Changing a minibinder against a Coemansia nucleotide hydrolase

The target is oxidized purine nucleoside triphosphate hydrolase from Coemansia.

Target sequence: MSQKYYTLIFPFSESEDKILLGRKKRGIGKGLWNGFGGKLERHESVAECAVRELHEECGLKANDLVYMGVLHMNCISGVGNTVIFVYRADTYVGEITESDEMYPQWFDVGSIPYNEMYEEAVLWWPILLDKERPQFTASFMFDGDKLVSHKLIDSKQGIIASEMHDILKGAQSEIDF

Starting binder: MTLEEREREETRRIVEEINSLLAQHSVIGKALSRAATAGAPSKEVIRLASIRYELRQMIYDLLMQVKEGQERRARRQ

In silico complex, binder last:
């Protein structure tokens, strides 16, 4: 399988309704805000990768992780697909430290800088920011850098997205007729 | 058997398969959540995520078949 595996982890301050983001200082995504994370290494679990990358990139050590979901980032060509495992950290220790990779900054959850983030962020971040912490799975299809389509399912809606619900409702009506 | 009866029976079979796949998707999703939270080996977390993704694709494909049938019948009316 030609997929690559990454993690993203977001520290939250529940009491202040804030999220810690990092502005990428170099490489792909330079100048954009995102969570902390990186490529999964073969010697570690996905959870260990999330903790390691958070510490390397901003100095925080997560105490407890909350698994939030998975993002499937697919290319229309079929090459360059990635899978991103998403966590949040509500408890952590250490001092926030700027690294060579990231400039960390707190943001109010009501003032997320979507215009300085990847295009698809606006589609799944409302679920990430939901105080009920619903889990999600999302897939995004890209043509180069352009988002072509997406599908998103969260645990509050059960297994199936609301747009698919109408198809099943119509089918049940036909069966019952 | 009329065309309408045949189509209704086909729709029933597809909906039953969708519901079966939805149940499997839910079970795998819970297993993935537990594994990812517990720090299970990456190979296991990746395998569960892949299975869940494929189940979702199968569900979506069947939903589109149902939708196409609905549209076809609507055009006849």
């Amino acid at each position: 399988m030609s997929q690559k595996y990454y993690t993203l982890i977001f520290p939250f301050s529940e009491s202040e309704d804030k999220i810690l983001l990092g502005r990428k200082k170099r490489g792909i995504g330079k100048g954009l805000w995102n969570g902390f994370g990186g490529k999964l290494e073969r010697h570690e679990s996905v959870a260990e990768c999330a903790v390691r990358e958070l510490h390397e990139e901003c100095g925080l050590k997560a105490n407890d992780l909350v698994y939030m979901g998975v993002l499937h980032m697919n290319c229309i060509s079929g090459v360059g697909n990635t899978v991103i495992f998403v966590y949040r950290a509500d408890t952590y220790v250490g001092e926030i430290t700027e690294s060579d990779e990231m400039y960390p900054q707190w943001f109010d959850v009501g003032s997320i800088p979507y215009n300085e983030m990847y295009e698809e962020a606006v589609l799944w971040w409302p679920i990430l920011l939901d105080k009920e912490r619903p889990q999600f799975t999302a897939s995004f299809m890209f043509d180069g850098d352009k988002l072509v389509s997406h599908k998103l399912i969260d645990s509050k809606q059960g297994i199936i997205a609301s747009e698919m619900h109408d198809i099943l409702k119509g089918a049940q009506s036909e069966i019952d007729f | 058997m009329t065309l309408e009866e045949r189509e209704r029976e086909e729709t029933r079979r597809i909906v039953e398969e969708i519901n079966s796949l939805l149940a499997q998707h839910s079970v795998i999703g819970k297993a993935l959540s537990r594994a990812a939270t517990a720090g299970a080996p990456s190979k296991e977390v990746i395998r569960l995520a892949s299975i869940r993704y494929e189940l979702r694709q199968m569900i979506y494909d069947l939903l589109m078949q149902v939708k196409e049938g609905q549209e076809r019948r609507a055009r006849r009316q």

All structures here are predicted, and every verdict on binding is computed from them rather than measured.

1. It seems that V66L, placed in the starting binder, is inconsequential for predicted binding. V66, on the binder's second helix, rests against target I167, and the longer leucine also reaches A171. That extra nonpolar contact brings no clear gain, so the starting design remains the current lead.

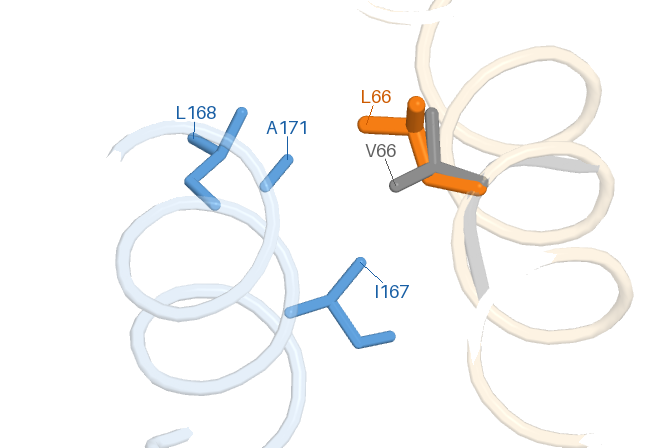
V66L beside target I167, L168 and A171, with the old side chain in gray, the new one in orange and target residues in blue. These views use one predicted model apiece and draw its polar contacts as dashes; the discussion ignores those that don't recur across predictions.

2. S26V yields a binder that is predicted to grip the target just as firmly as the current lead. Serine, on the first helix, only grazes target I159, whereas valine packs against it. The hydrophobic pairing is sensible but apparently adds little, and S26 stays.

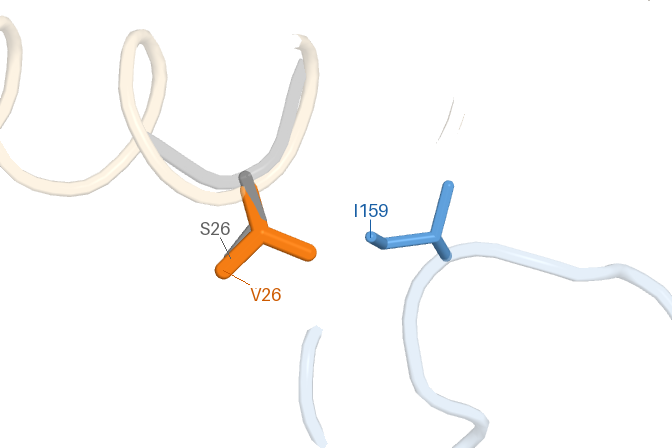
S26V beside target I159.

3. R8H, A36G and Y53V together probably leave the binder holding the target less tightly in the model. Histidine largely gives up R8's packing on target E174 and I175. Glycine keeps the backbone hydrogen bond to target Y87 but has no methyl group to lay against Y67. Valine still touches target H72 but cannot replace tyrosine's hydrogen bond to N74. New hydrogen bonds elsewhere do not appear to compensate, and the variant is dropped with no single change isolated as the cause.

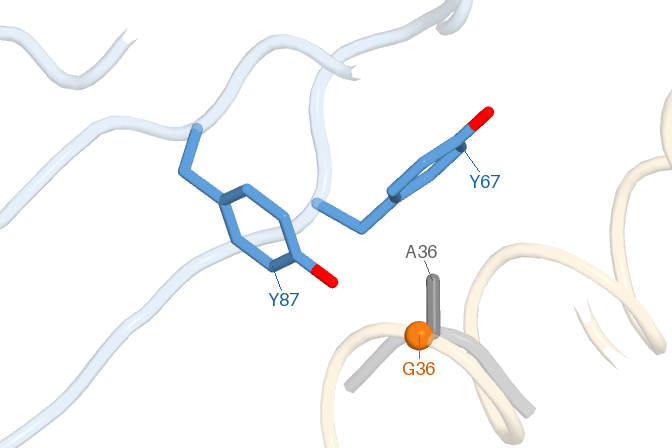
A36G with target Y67 and Y87.

4. This variant models R8E, A36G and Q57R, which appear to impair binding. Glutamate hardly reaches target E174 and I175, and brings a negative charge near E174. G36 again loses target Y67, while R57 finds no stable partner where glutamine brushed target K151. Both A36G variants also lose binder S33's contacts with target Y67 and Q135. That casts suspicion on glycine, but both alter R8 too. The current lead stands.

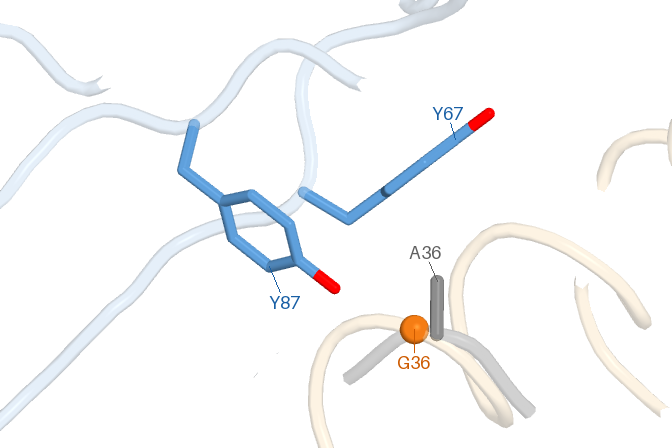
A36G next to target Y67 and Y87.

5. With R56L, the binder is predicted to hold the target more firmly. Arginine, midway along the second helix, hydrogen-bonds to the backbone of target T137 and K151 and packs on K151 and I153. Leucine gives up those bonds and packs on all three strand residues. Meanwhile, binder H25 and R52 gain hydrogen bonds to target T137, and binder Q57 gains one to K151, though some packing is lost elsewhere. Removing a long, charged side chain may let its neighbors settle against the strands. This becomes the current lead.

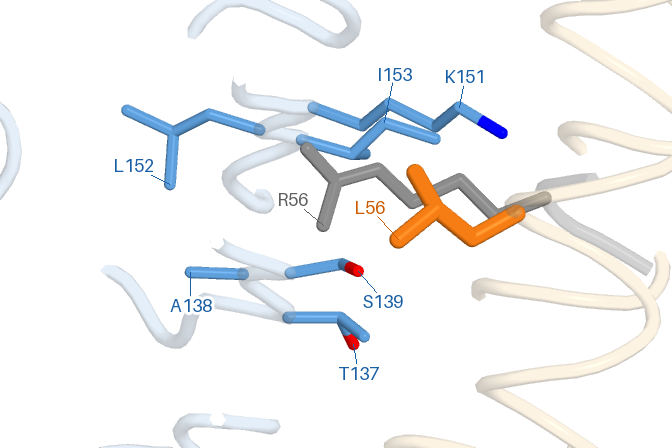
R56L among target T137, A138, S139, K151, L152 and I153.

6. Placed in the current lead, L32F, I46S and K67D seem highly unfavorable to predicted binding. The variant cannot be placed on the target with confidence, so only the old contacts offer clues. L32 lies against target Y67, where phenylalanine may be too bulky. I46 packs on target Y5 and F85, rings that a small polar serine would cover poorly. K67 forms a salt bridge with target E163, which aspartate would tend to repel. Any of these could matter, and none is kept.

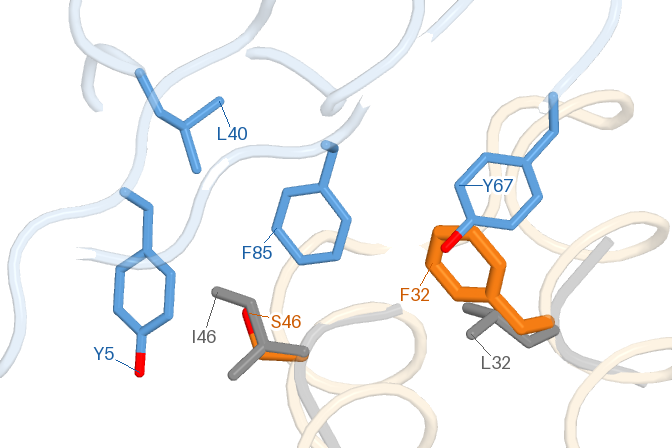
I46S and L32F with target Y5, L40, Y67 and F85, the variant laid onto the earlier design's pose.

7. H25Y, V45M and Y60W yield a binder expected to grip less firmly than the current lead. Y25 adds hydrogen bonds to the backbone of target T137 and I153, and M45 reaches target Y67 as well as V46 and F85. W60 still packs on target K151 and M164 but lacks tyrosine's hydrogen bond to the L152 backbone. Elsewhere, binder A36 and R52 lose their bonds to target Y87 and T137. The larger side chains may shift the fit despite their new contacts. The variant is set aside.

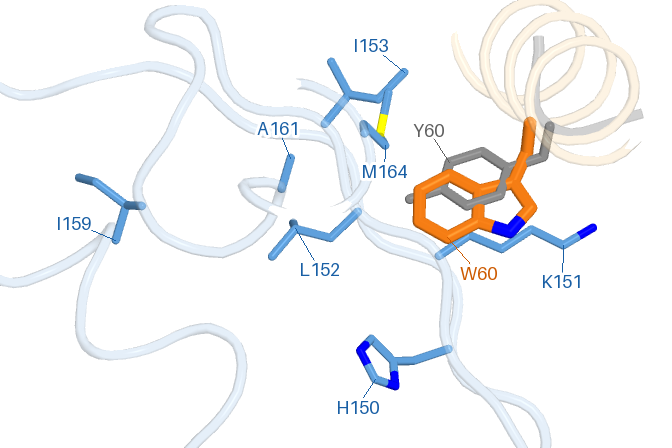
Y60W with target H150, K151, L152, I153, I159, A161 and M164.

8. R8K, N19Q and Q70W probably leave modeled binding just as tight. Lysine preserves arginine's charge, its hydrogen bond to the backbone of target E174 and its packing on I175. Q19, like asparagine, only skims target Q172. W70 trades glutamine's contacts with target I167, including a backbone hydrogen bond, for packing on G170 and A171. The exchange looks about even, and the current lead stays.

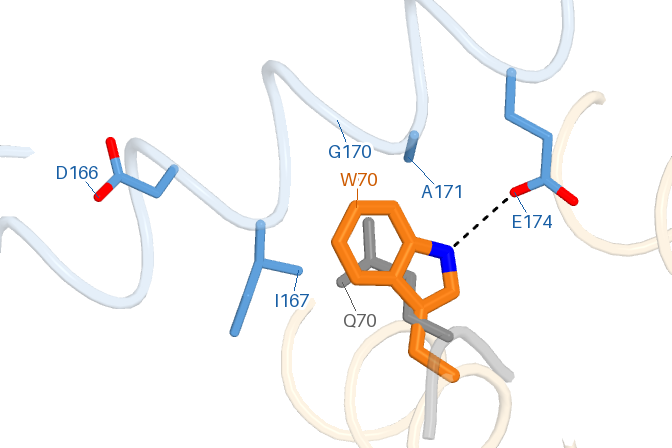
Q70W with target D166, I167, G170, A171 and E174.

9. The change modeled here is S33N, and it appears to leave binding unaffected. Serine hydrogen-bonds to target Q135, while asparagine makes only glancing contact with Q135 and Y67. That bond therefore seems dispensable, though S33 is retained.

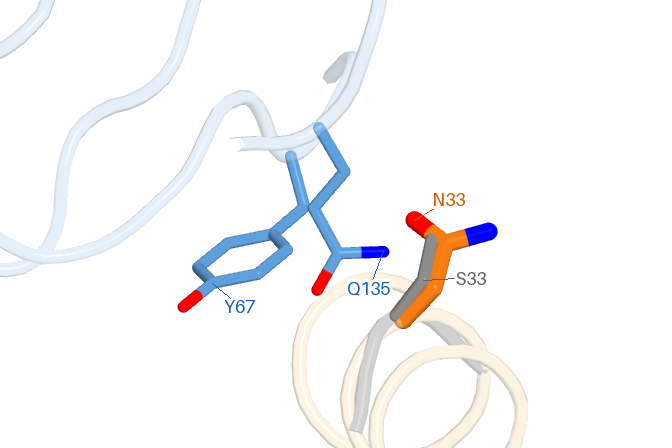
S33N beside target Y67 and Q135.

10. With G39Q, A40L and I59W, the binder is predicted to hold the target less firmly. In the loop between the binder's helices, Q39 gains packing on target E48, while L40 stays as marginal to target S45 as alanine was. W59 loses isoleucine's packing on target I153 and finds no lasting replacement. The ring may fit poorly, or the loop may need glycine's flexibility. All three changes are discarded.

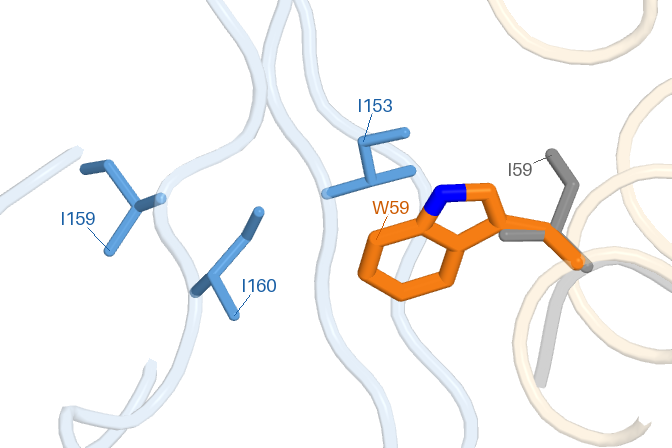
I59W with target I153, I159 and I160.

11. It seems that A31K, R52E and V66L, placed in the current lead, are favorable to predicted binding. Neither alanine nor lysine at binder position 31 has a steady target contact. E52 keeps arginine's hydrogen bond to target T137 and also packs against it. L66 extends from target I167 to L168 and A171, covering more of that helix's nonpolar face. V66L alone made no clear difference in the starting binder, so the credit belongs to the combination, which becomes the current lead.

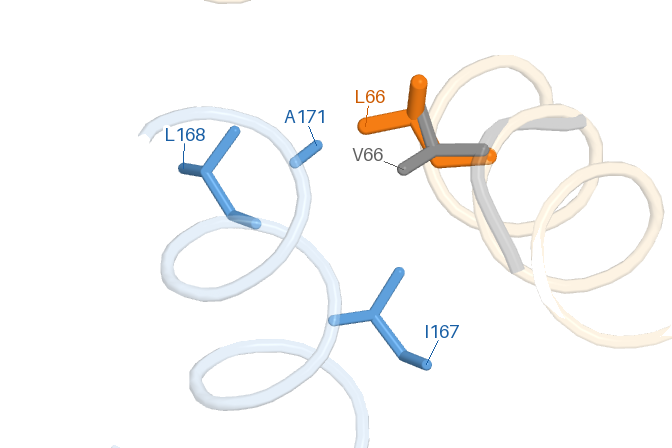
V66L with target I167, L168 and A171.

12. K67R yields a binder with about the same predicted grip as the current lead. Arginine keeps the salt bridge to target E163 and the packing on I167, losing only the packing on E163. Either positive side chain seems to serve, and lysine stays.

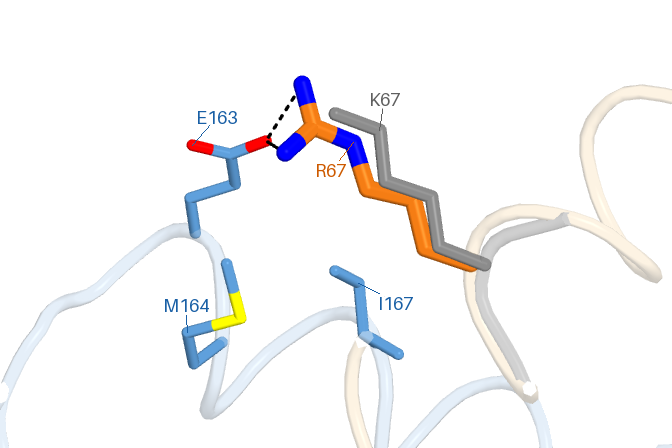
K67R with target E163, M164 and I167.

13. R8F, L56D and L63M probably loosen binding in the model. F8 packs on target I175 as arginine does. D56 keeps target I153 but loses K151, and puts a charge beside a hydrophobic side chain. M63 keeps target M164 while exchanging I159 for L168. Binder H25 and Y60 also lose hydrogen bonds to target T137 and L152. The aspartate is a plausible culprit, but it is not tested alone. The current lead is unchanged.

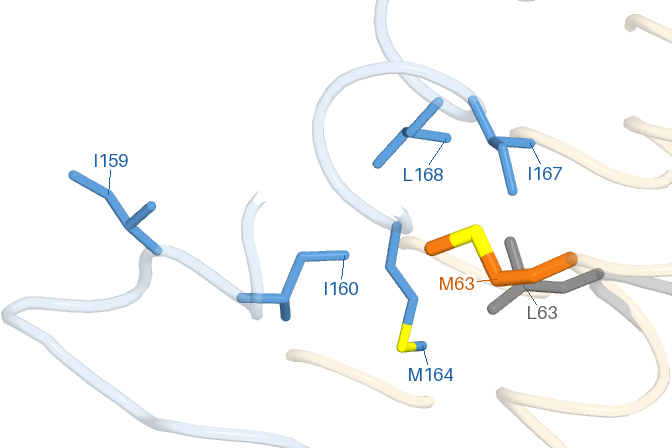
L63M with target I159, I160, M164, I167 and L168.

14. Modeled together, R12L, E52D and Y60F appear to leave binding unaffected. L12 still packs on target I175, and D52 preserves glutamate's contacts with target T137. F60 lacks the hydroxyl that bonds to the backbone of target L152, but adds I153 and I159 to its packing on K151 and M164. The ring may matter more than the hydroxyl. These changes are not carried forward.

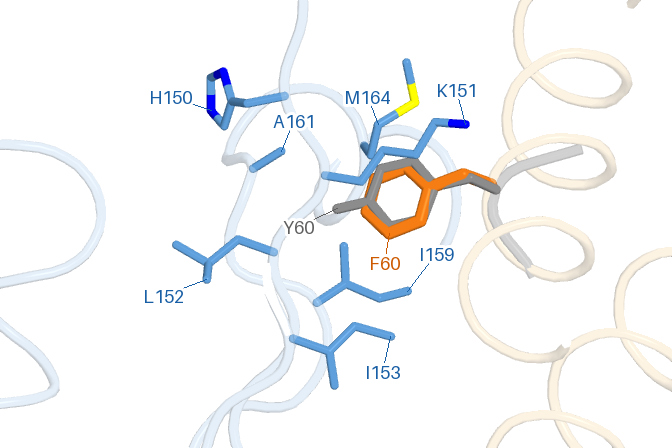
Y60F with target H150, K151, L152, I153, I159, A161 and M164.

15. With T11Y, the binder is expected to hold the target just as firmly. Threonine packs on target A171 and I175, whereas the larger tyrosine lies against E174 instead. This position near the end of the interface seems tolerant, and T11 stays.

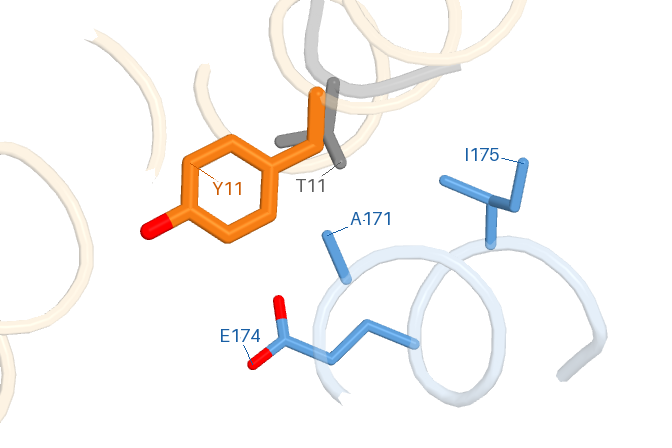
T11Y with target A171, E174 and I175.

16. Placed in the current lead, G29R, E52Q and L56S seem inconsequential for predicted binding. R29 hydrogen-bonds to target Q135, as glycine's backbone does, and adds packing on Q135 and S155. Q52 retains the contacts with target T137, suggesting that a negative charge is unnecessary there. S56 loses leucine's packing and only brushes target T137 and I153. Gains elsewhere may offset that loss, or leucine's earlier benefit may come largely from removing arginine. The current lead stays.

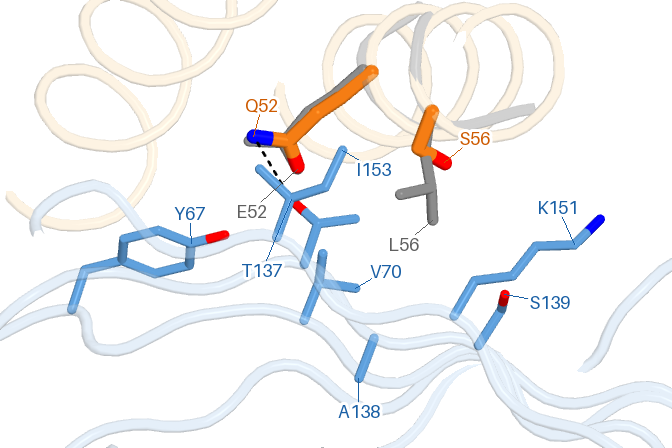
L56S and E52Q with target Y67, V70, T137, A138, S139, K151 and I153.

The best design overall is variant 11, which carries A31K, R52E, R56L and V66L. It has a confidently modeled interface and is predicted to bind far better than the start.

Final binder: MTLEEREREETRRIVEEINSLLAQHSVIGKKLSRAATAGAPSKEVIRLASIEYELLQMIYDLLMQLKEGQERRARRQ

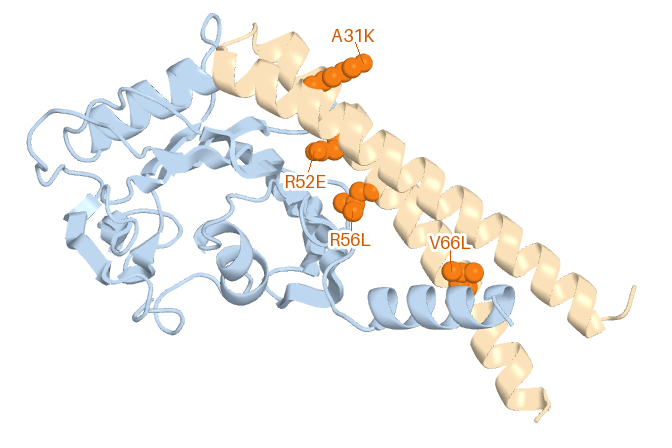
The whole final complex, with the target in pale blue, the binder in pale orange and side chains that differ from the start as orange spheres.

The predictions favor moderately sized hydrophobic side chains along much of this target. Binder L32 and A36 cover target Y67, and binder V45, I46 and A49 gather around target F85. Binder V15, I18, L63 and L66 line the target helix running from M164 to I175. Against the strand bearing target K151 and I153, the models favor I59, tyrosine or phenylalanine at binder position 60, and leucine over arginine at 56, the one gain traced to a single change. Serine is also tolerated at 56 in combination.

Among polar contacts, the predictions support glutamate, aspartate or glutamine at binder position 52 for target T137, and lysine or arginine at 67 for target E163. The best design also keeps binder Y53 bonded to target N74 and binder R73 paired with target E174.

The predictions argue most strongly against combining L32F, I46S and K67D. They also suggest caution with glycine at binder position 36, valine at 53, aspartate at 56 and tryptophan at 59 or 60, although each appears only alongside other changes.